Minibinder variants against 2-C-methyl-D-erythritol 2,4-cyclodiphosphate synthase

A proline, one of a closely spaced pair in a surface loop, marked the binding site on bacterial 2-C-methyl-D-erythritol 2,4-cyclodiphosphate synthase. Charged loop residues and a tyrosine on a helix lay around it. All structures and binding effects described here were predicted by computation, and none was measured.

Target sequence: MRIGIGIDVHQFAEGRKLIIGGVEVPSPIGLLGHSDADVLLHAISDALLGAAALGDIGKHFPDTSPDYKDADSMELLRHVCKLLEQEGYKPVNVDTMLLLEKPKIAPYIDQMRRNIARCLGLEINAVSVKATTNEKLGYVGRQEGACAHAVCLIENA

Starting minibinder, 78 residues: DRIRDILDEVNLIIVDAELPPETIELMLLFAKKYREGMSKEFLIELLEEFKEATEKAKKEGDLEELFKKMEEIKKKLN

Structure prediction before any mutation:
Amino acid sequence: MRIGIGIDVHQFAEGRKLIIGGVEVPSPIGLLGHSDADVLLHAISDALLGAAALGDIGKHFPDTSPDYKDADSMELLRHVCKLLEQEGYKPVNVDTMLLLEKPKIAPYIDQMRRNIARCLGLEINAVSVKATTNEKLGYVGRQEGACAHAVCLIENA
Amino acid sequence: DRIRDILDEVNLIIVDAELPPETIELMLLFAKKYREGMSKEFLIELLEEFKEATEKAKKEGDLEELFKKMEEIKKKLN
């Protein structure tokens, strides 16, 4: 059994939808990035890649590649799952923490968990999504960006 | 940002009172119109009306009046 960790950060930007865990969250601004900037799915992707010792999302989905421009992050996560399968691994569970001041995401957490569980081939009780503010401290507290942490276990398939 | 603040306040009312999913759909329309550059002053005015309607629905339970107000707001946004 192998452990992985992922951390991702995206800046808030006007003109962008806020997509987290494959869910559009009502918000006048969203997160900036090459893809849909889904900070939660990127953190999970990095955790899974790290657990398999395959590097990080930037190695596999470079910002300079036209193949992945405008790709949604759920499709990127599905590709990560395929890479794990090719290495003989499968996900066991995922625990995550979102750090952002606004908006409140609690109403959308269950849908995020369903989306992630479906993509990873897990029961919903193997996917945990939690959120907190940064108590108005730092770049999260100043609402300049959002951060996601993910931890996962993988095992031999 | 006053629009973010009002949207967050409305979101809390919707969750607390378990208001219908149509209220989330209208919140998404507001966010879309903001991103498309609709006047902030106009959006704030309509968002305050929407917030008032959700507060009334939470307090009084009259969803028919809520939906009537939401349709009026949607027409003004479109």

The binder's first helix ran past target P28, K102, K104 and P107, while its second helix met the loop from target G15 to P28. Each trial was made from the reference, meaning the best design so far, and compared with it.

Trial 1 changed D to H at position 5 and L to I at position 28. Binder D5 had formed a salt bridge with target K102, and binder L28 had rested against target E24 and P26. In silico, the variant's affinity declined relative to the reference. No reliable pose emerged, and the effects of the two edits could not be separated.

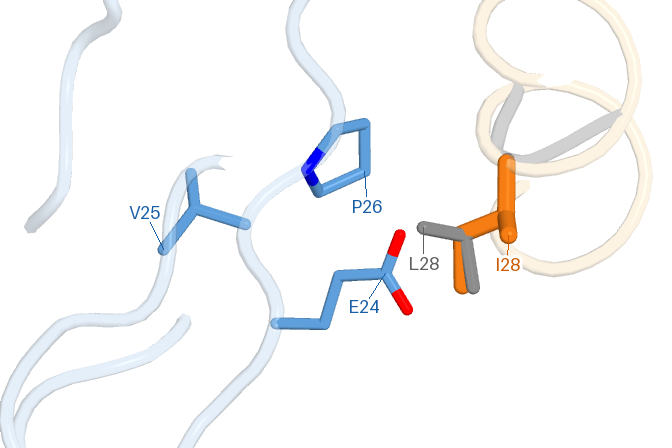
L to I at position 28, overlaid on the earlier pose, with the old side chain gray, the new one orange and target E24, V25 and P26 blue. The close-ups each come from a single predicted structure, whose polar contacts are dashed; the discussion ignores those that don't recur across predictions.

Trial 2 changed N to Y at position 11, where the asparagine had hydrogen bonded to target Y108 and the backbone of target K104. Once the edit was made, the predicted interaction was undermined. The binder could not be placed with confidence, leaving no contacts to explain the loss.

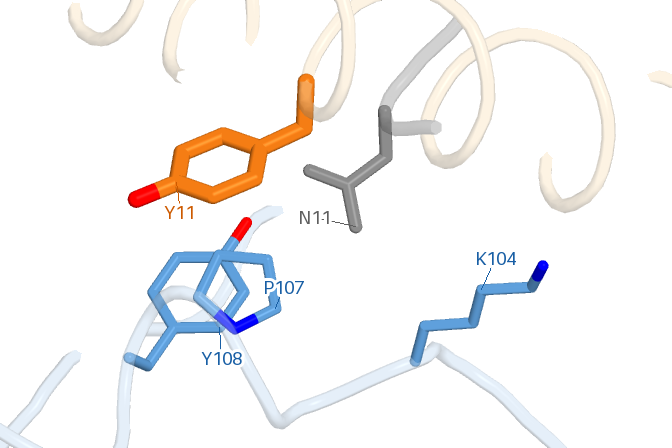
N to Y at position 11, with target K104, P107 and Y108.

Trial 3 changed D to W at position 5 and M to K at position 27. The aspartate had paired with target K102, and the methionine had lain against target P26. Predicted binding deteriorated after these edits. The pose was uncertain, but removing a charge pair or putting a charge beside a nonpolar ring could each have contributed.

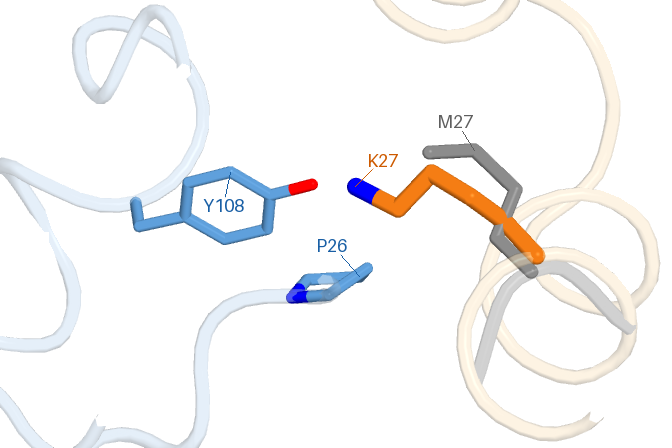
M to K at position 27, overlaid on the earlier pose, with target P26 and Y108.

Trial 4 changed L to D at position 12, in the first helix, where the leucine had leaned on target K104. The computed result of taking on this edit was a large improvement in binding. The aspartate kept that contact and added a salt bridge to the lysine, probably supplying a charge partner that leucine could not. This variant became the reference.

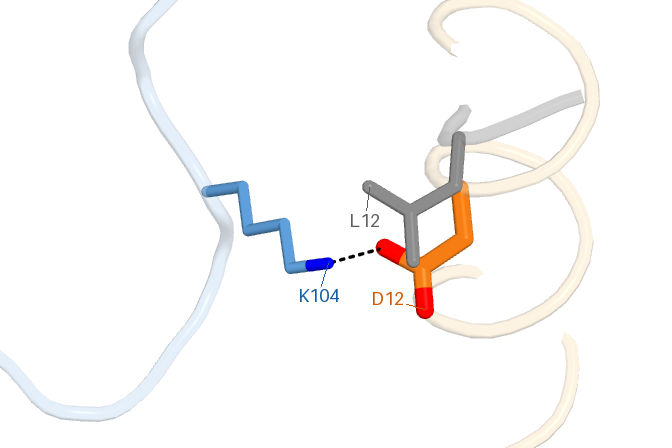
L to D at position 12, with target K104.

Trial 5 changed R to K at position 35, in the second helix. The arginine had stretched along target G15, R16 and K17 and formed a salt bridge with target E24. Under this edit, predicted binding was far worse, and no dependable pose was found. Positive charge alone seemed insufficient, perhaps because lysine lacks arginine's reach and flat hydrogen-bonding tip.

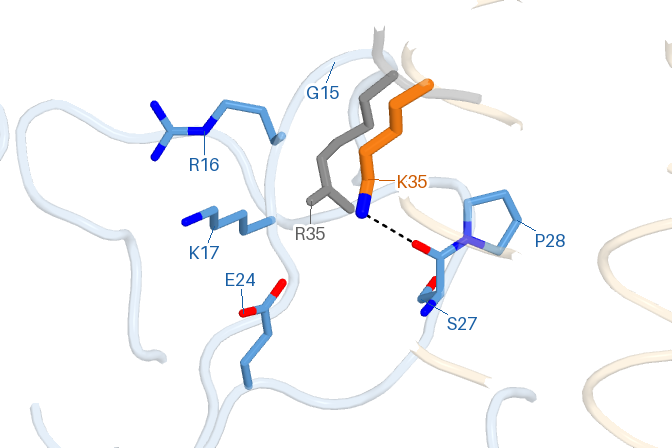
R to K at position 35, with target G15, R16, K17 and E24.

Trial 6 changed V to Y at position 15 and R to Y at position 35. The valine had touched target P107, and the arginine had engaged target E24 and G15 through K17. In silico, affinity fell far below that of the reference. The pose was unresolved. Losing the arginine was a plausible cause, although the extra bulk at position 15 might also have mattered.

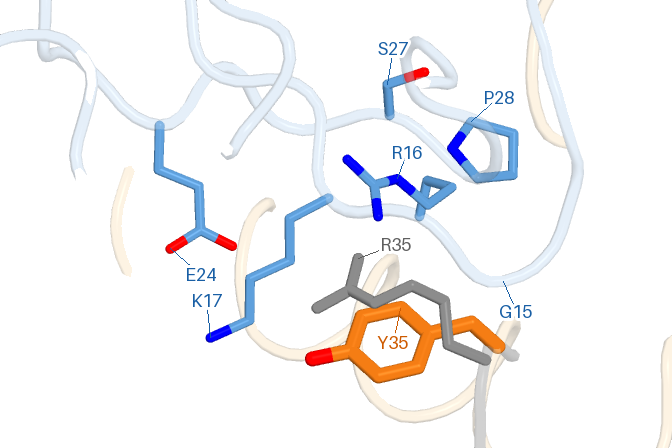
R to Y at position 35, with target G15, R16, K17 and E24.

Trial 7 changed D to A at position 8 and D to E at position 12. Binder D8 had sat against target K102, and binder D12 had paired with target K104. Once both edits were made, the modelled interaction was severely undermined. Each new residue still touched its lysine, but the salt bridge disappeared, as did contact between binder R35 and target G15. The longer glutamate may have misplaced the charge, though neither edit was tested alone.

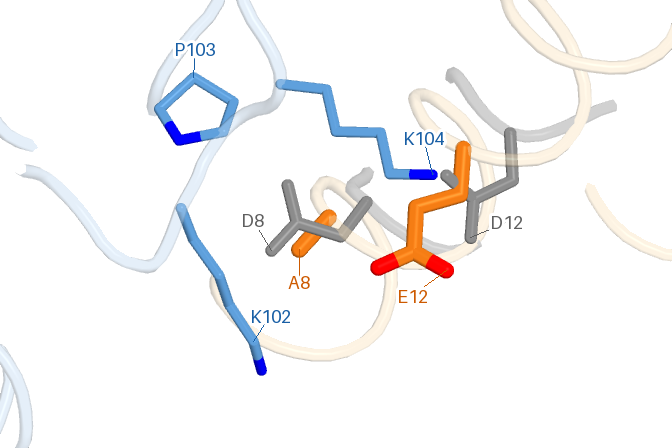
D to A at position 8 and D to E at position 12, with target K102, P103 and K104.

Trial 8 changed I to Q at position 6, which had made no lasting contact with the target. Predicted binding remained comparable, and the reference was kept. The glutamine made no lasting contact either, which probably explained the tolerance.

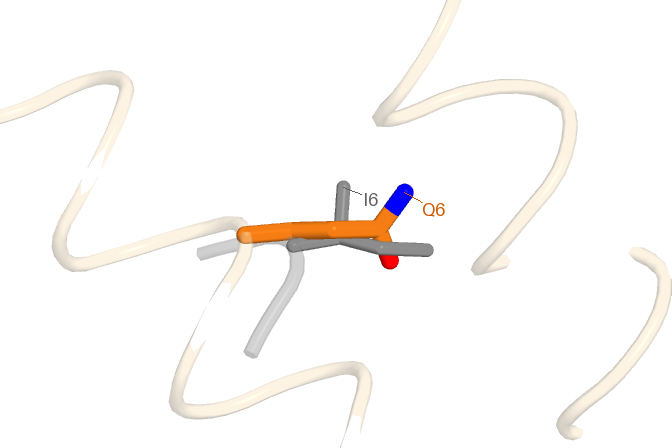
I to Q at position 6, with no target residue near enough to draw.

Trial 9 changed L to I at position 28 on its own. The leucine had touched target E24 and P26. The computed result was a loss of binding. Isoleucine kept only the proline contact, while binder I24 gained target P26 and binder I3 left target P28. Branching nearer the backbone probably suited this surface less well than leucine's shape.

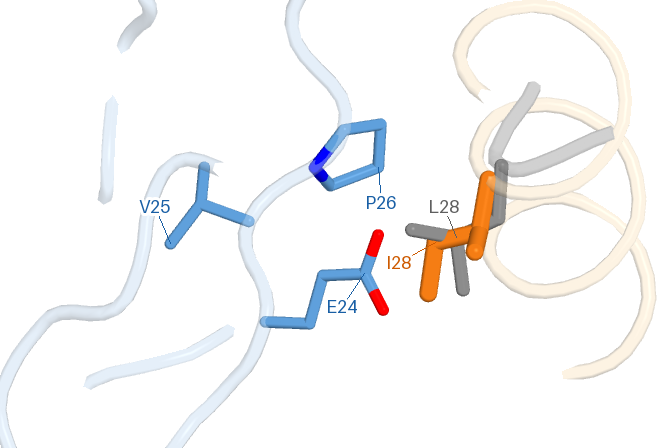
L to I at position 28, with target E24, V25 and P26.

Trial 10 changed R to Y at position 4 and D to A at position 5. The arginine had lain against target P28, I29 and Q143, hydrogen bonding to the last, and the aspartate had paired with target K102. Under these edits, predicted binding was worse. Tyrosine touched target P28, I29 and K102, alanine made no stable contact, and binder I3 left target P28. Either lost polar interaction could have been responsible.

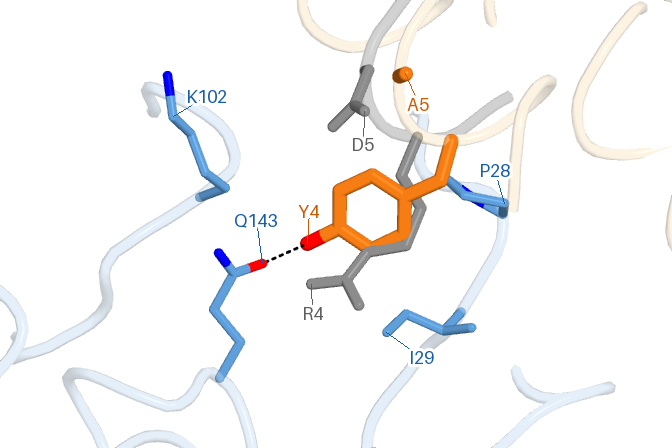
R to Y at position 4 and D to A at position 5, with target P28, I29, K102 and Q143.

Trial 11 changed L to E at position 7 and I to L at position 24. Binder L7 had grazed target P28, and binder I24 had rested on target Y108. In silico, affinity declined relative to the reference. The glutamate only brushed target P26, S27 and P28, while the new leucine stayed on target Y108. An unpaired charge beside the prolines may have been costly, but its effect was not isolated.

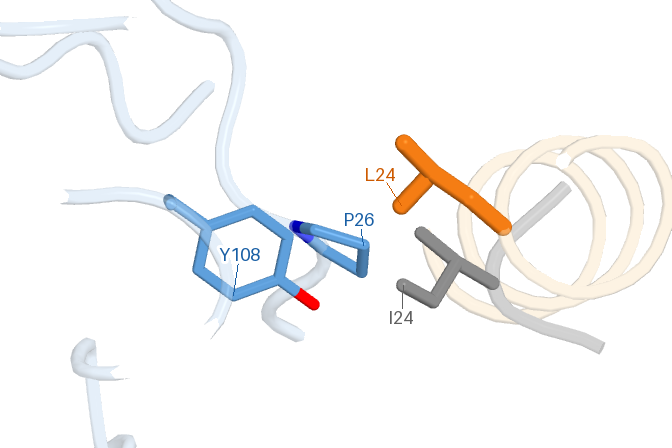
I to L at position 24, with target P26 and Y108.

Trial 12 changed I to K at position 3, where the isoleucine had touched target P28. Once the edit was made, the predicted interaction was greatly weakened. The lysine found no steady partner, the binder shifted, and binder R4 lost its packing against target P28 and I29 and its hydrogen bond to target Q143. The charge appeared to have unsettled this end of the helix.

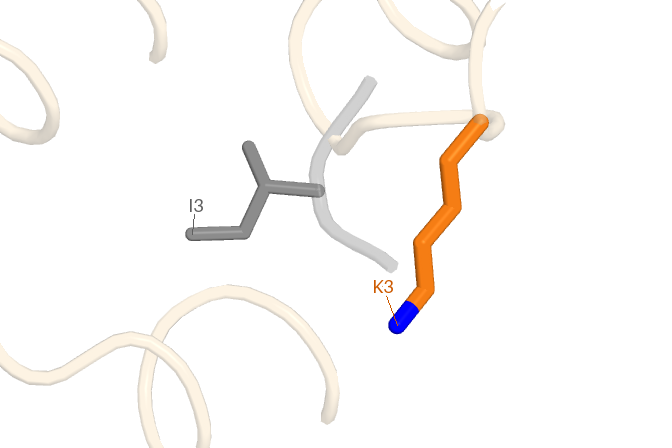
I to K at position 3, with the old binder overlaid on the new pose and no target residue near enough to draw.

Trial 13 changed Y to R at position 34. The tyrosine had hydrogen bonded to target E14 and rested against target P28. Modelled binding remained comparable, so the reference stood. Arginine kept the proline contact without the hydrogen bond. Binder R35 gained contact with target P28 and a hydrogen bond to the target S27 backbone, while binder I3 left target P28. These changes may have balanced out.

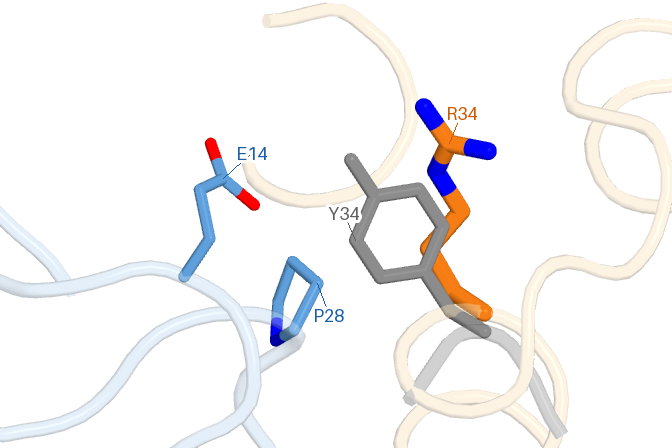
Y to R at position 34, with target E14 and P28.

Trial 14 changed N to Y at position 11, now with binder D12 present. The asparagine had hydrogen bonded to the backbone of target K104. Taking on the edit brought a predicted loss of binding. The tyrosine kept that bond and packed against target K104 and Y108, so the contacts did not explain the decline.

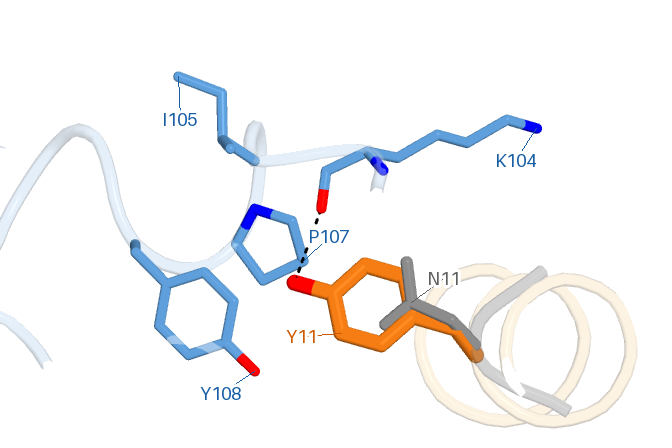
N to Y at position 11, with target K104, I105, P107 and Y108.

Trial 15 changed R to E at position 35, replacing the arginine that had lain along target G15 through K17 and paired with target E24. Under this edit, computed binding was far worse. No trustworthy pose resulted. Repulsion from target E24 was plausible, but the lysine variant suggested that losing arginine's shape was costly even without reversing the charge.

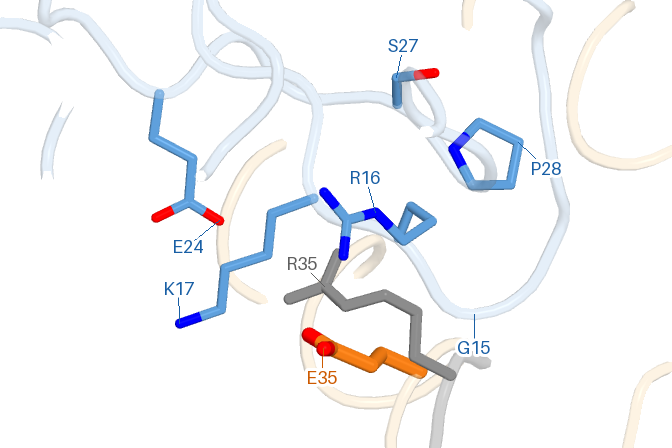
R to E at position 35, with target G15, R16, K17 and E24.

Trial 16 changed Y to H at position 34, where the tyrosine had contacted target E14 and P28. In silico, affinity was on par with the reference, which was retained. Like arginine, histidine kept the proline contact and lost the hydrogen bond, suggesting that the bond added little.

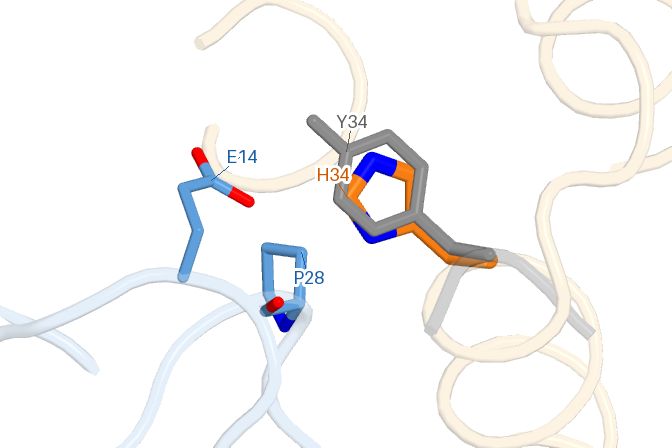
Y to H at position 34, with target E14 and P28.

Trial 17 changed L to F at position 7, where the leucine had only skimmed target P28. Once the edit was made, the predicted interaction was greatly strengthened. The phenylalanine settled against target S27 and P28, probably filling space that leucine had left open. Binder D12 gained a salt bridge with target K102 as binder D5 lost its own, and the hydrogen bond from binder R4 moved to the backbone of target Q143. Binder V15 reached target K104, and binder I3 left target P28. The variant, carrying F7 and D12, became the reference.

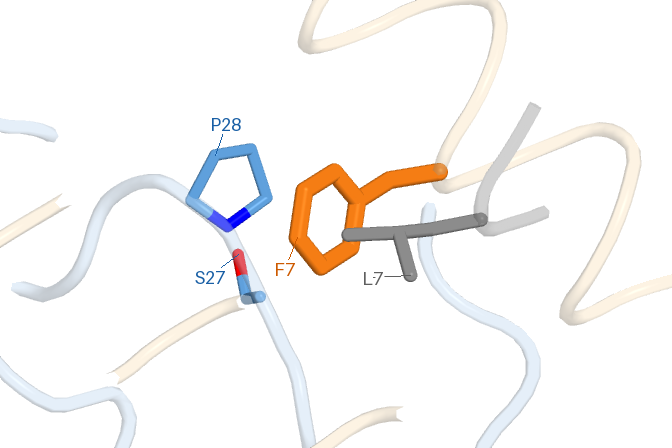
L to F at position 7, with target S27 and P28.

Trial 18 changed N to Y at position 11 and I to H at position 24. In this reference the asparagine had merely brushed target P103, and the isoleucine had touched target P26 and Y108. Predicted binding improved after these edits, and both were kept. The tyrosine packed against target P26, P103 and K104 and hydrogen bonded to that lysine's backbone. The histidine lay against target P107 and Y108 and hydrogen bonded to the latter. Binder F7 gained target P26, while binder R4 lost its bond to target Q143 and binder D12 stopped packing against target K104. Because the tyrosine alone had twice lowered predicted binding, any benefit from it probably depended on binder F7, H24 or both.

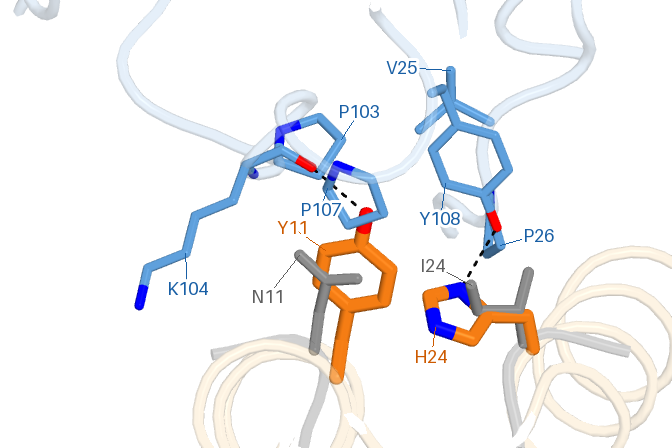
N to Y at position 11 and I to H at position 24, with target P26, P103, K104, P107 and Y108.

The best design overall carried F7, Y11, D12 and H24. Its predicted binding was far better than that of the start, and its interface was modelled with confidence.

Final sequence: DRIRDIFDEVYDIIVDAELPPETHELMLLFAKKYREGMSKEFLIELLEEFKEATEKAKKEGDLEELFKKMEEIKKKLN

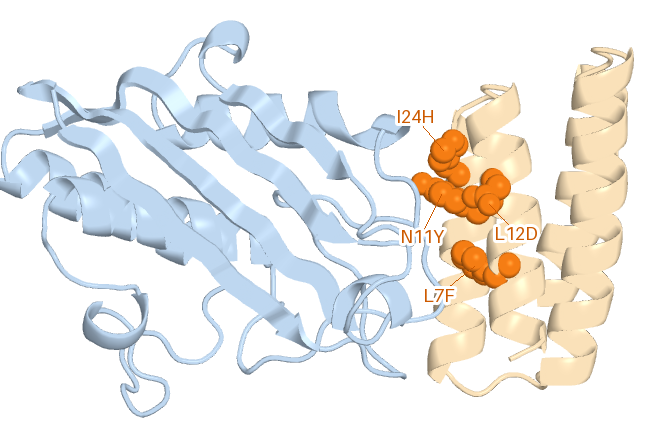
The whole final complex, with the target pale blue, the binder pale orange and the side chains that differ from the start as orange spheres.

Taken together, the predictions favored covering target P26 and P28 with nonpolar and aromatic side chains. Phenylalanine at binder position 7 was the clearest case, alongside M27 and L28, with leucine preferred to isoleucine at 28. They also favored arginine at position 35, facing target E24, and the combination of binder Y11 and H24 beside target P103 through Y108 when F7 was present. Binder R4 and V15 stayed against target I29 and P107 respectively, though neither was edited alone.

Near the target lysines, the predictions favored aspartate over leucine at binder position 12, although in the final model it was binder D16 that paired with target K104. Position 34 accepted tyrosine, histidine or arginine against target P28, and position 6 tolerated glutamine. The predictions argued against replacing binder R35, placing lysine at position 3 or introducing Y11 without its partners. With less certainty, because the edits came in pairs, they also disfavored charges at positions 7 and 27 and a longer acid at position 12.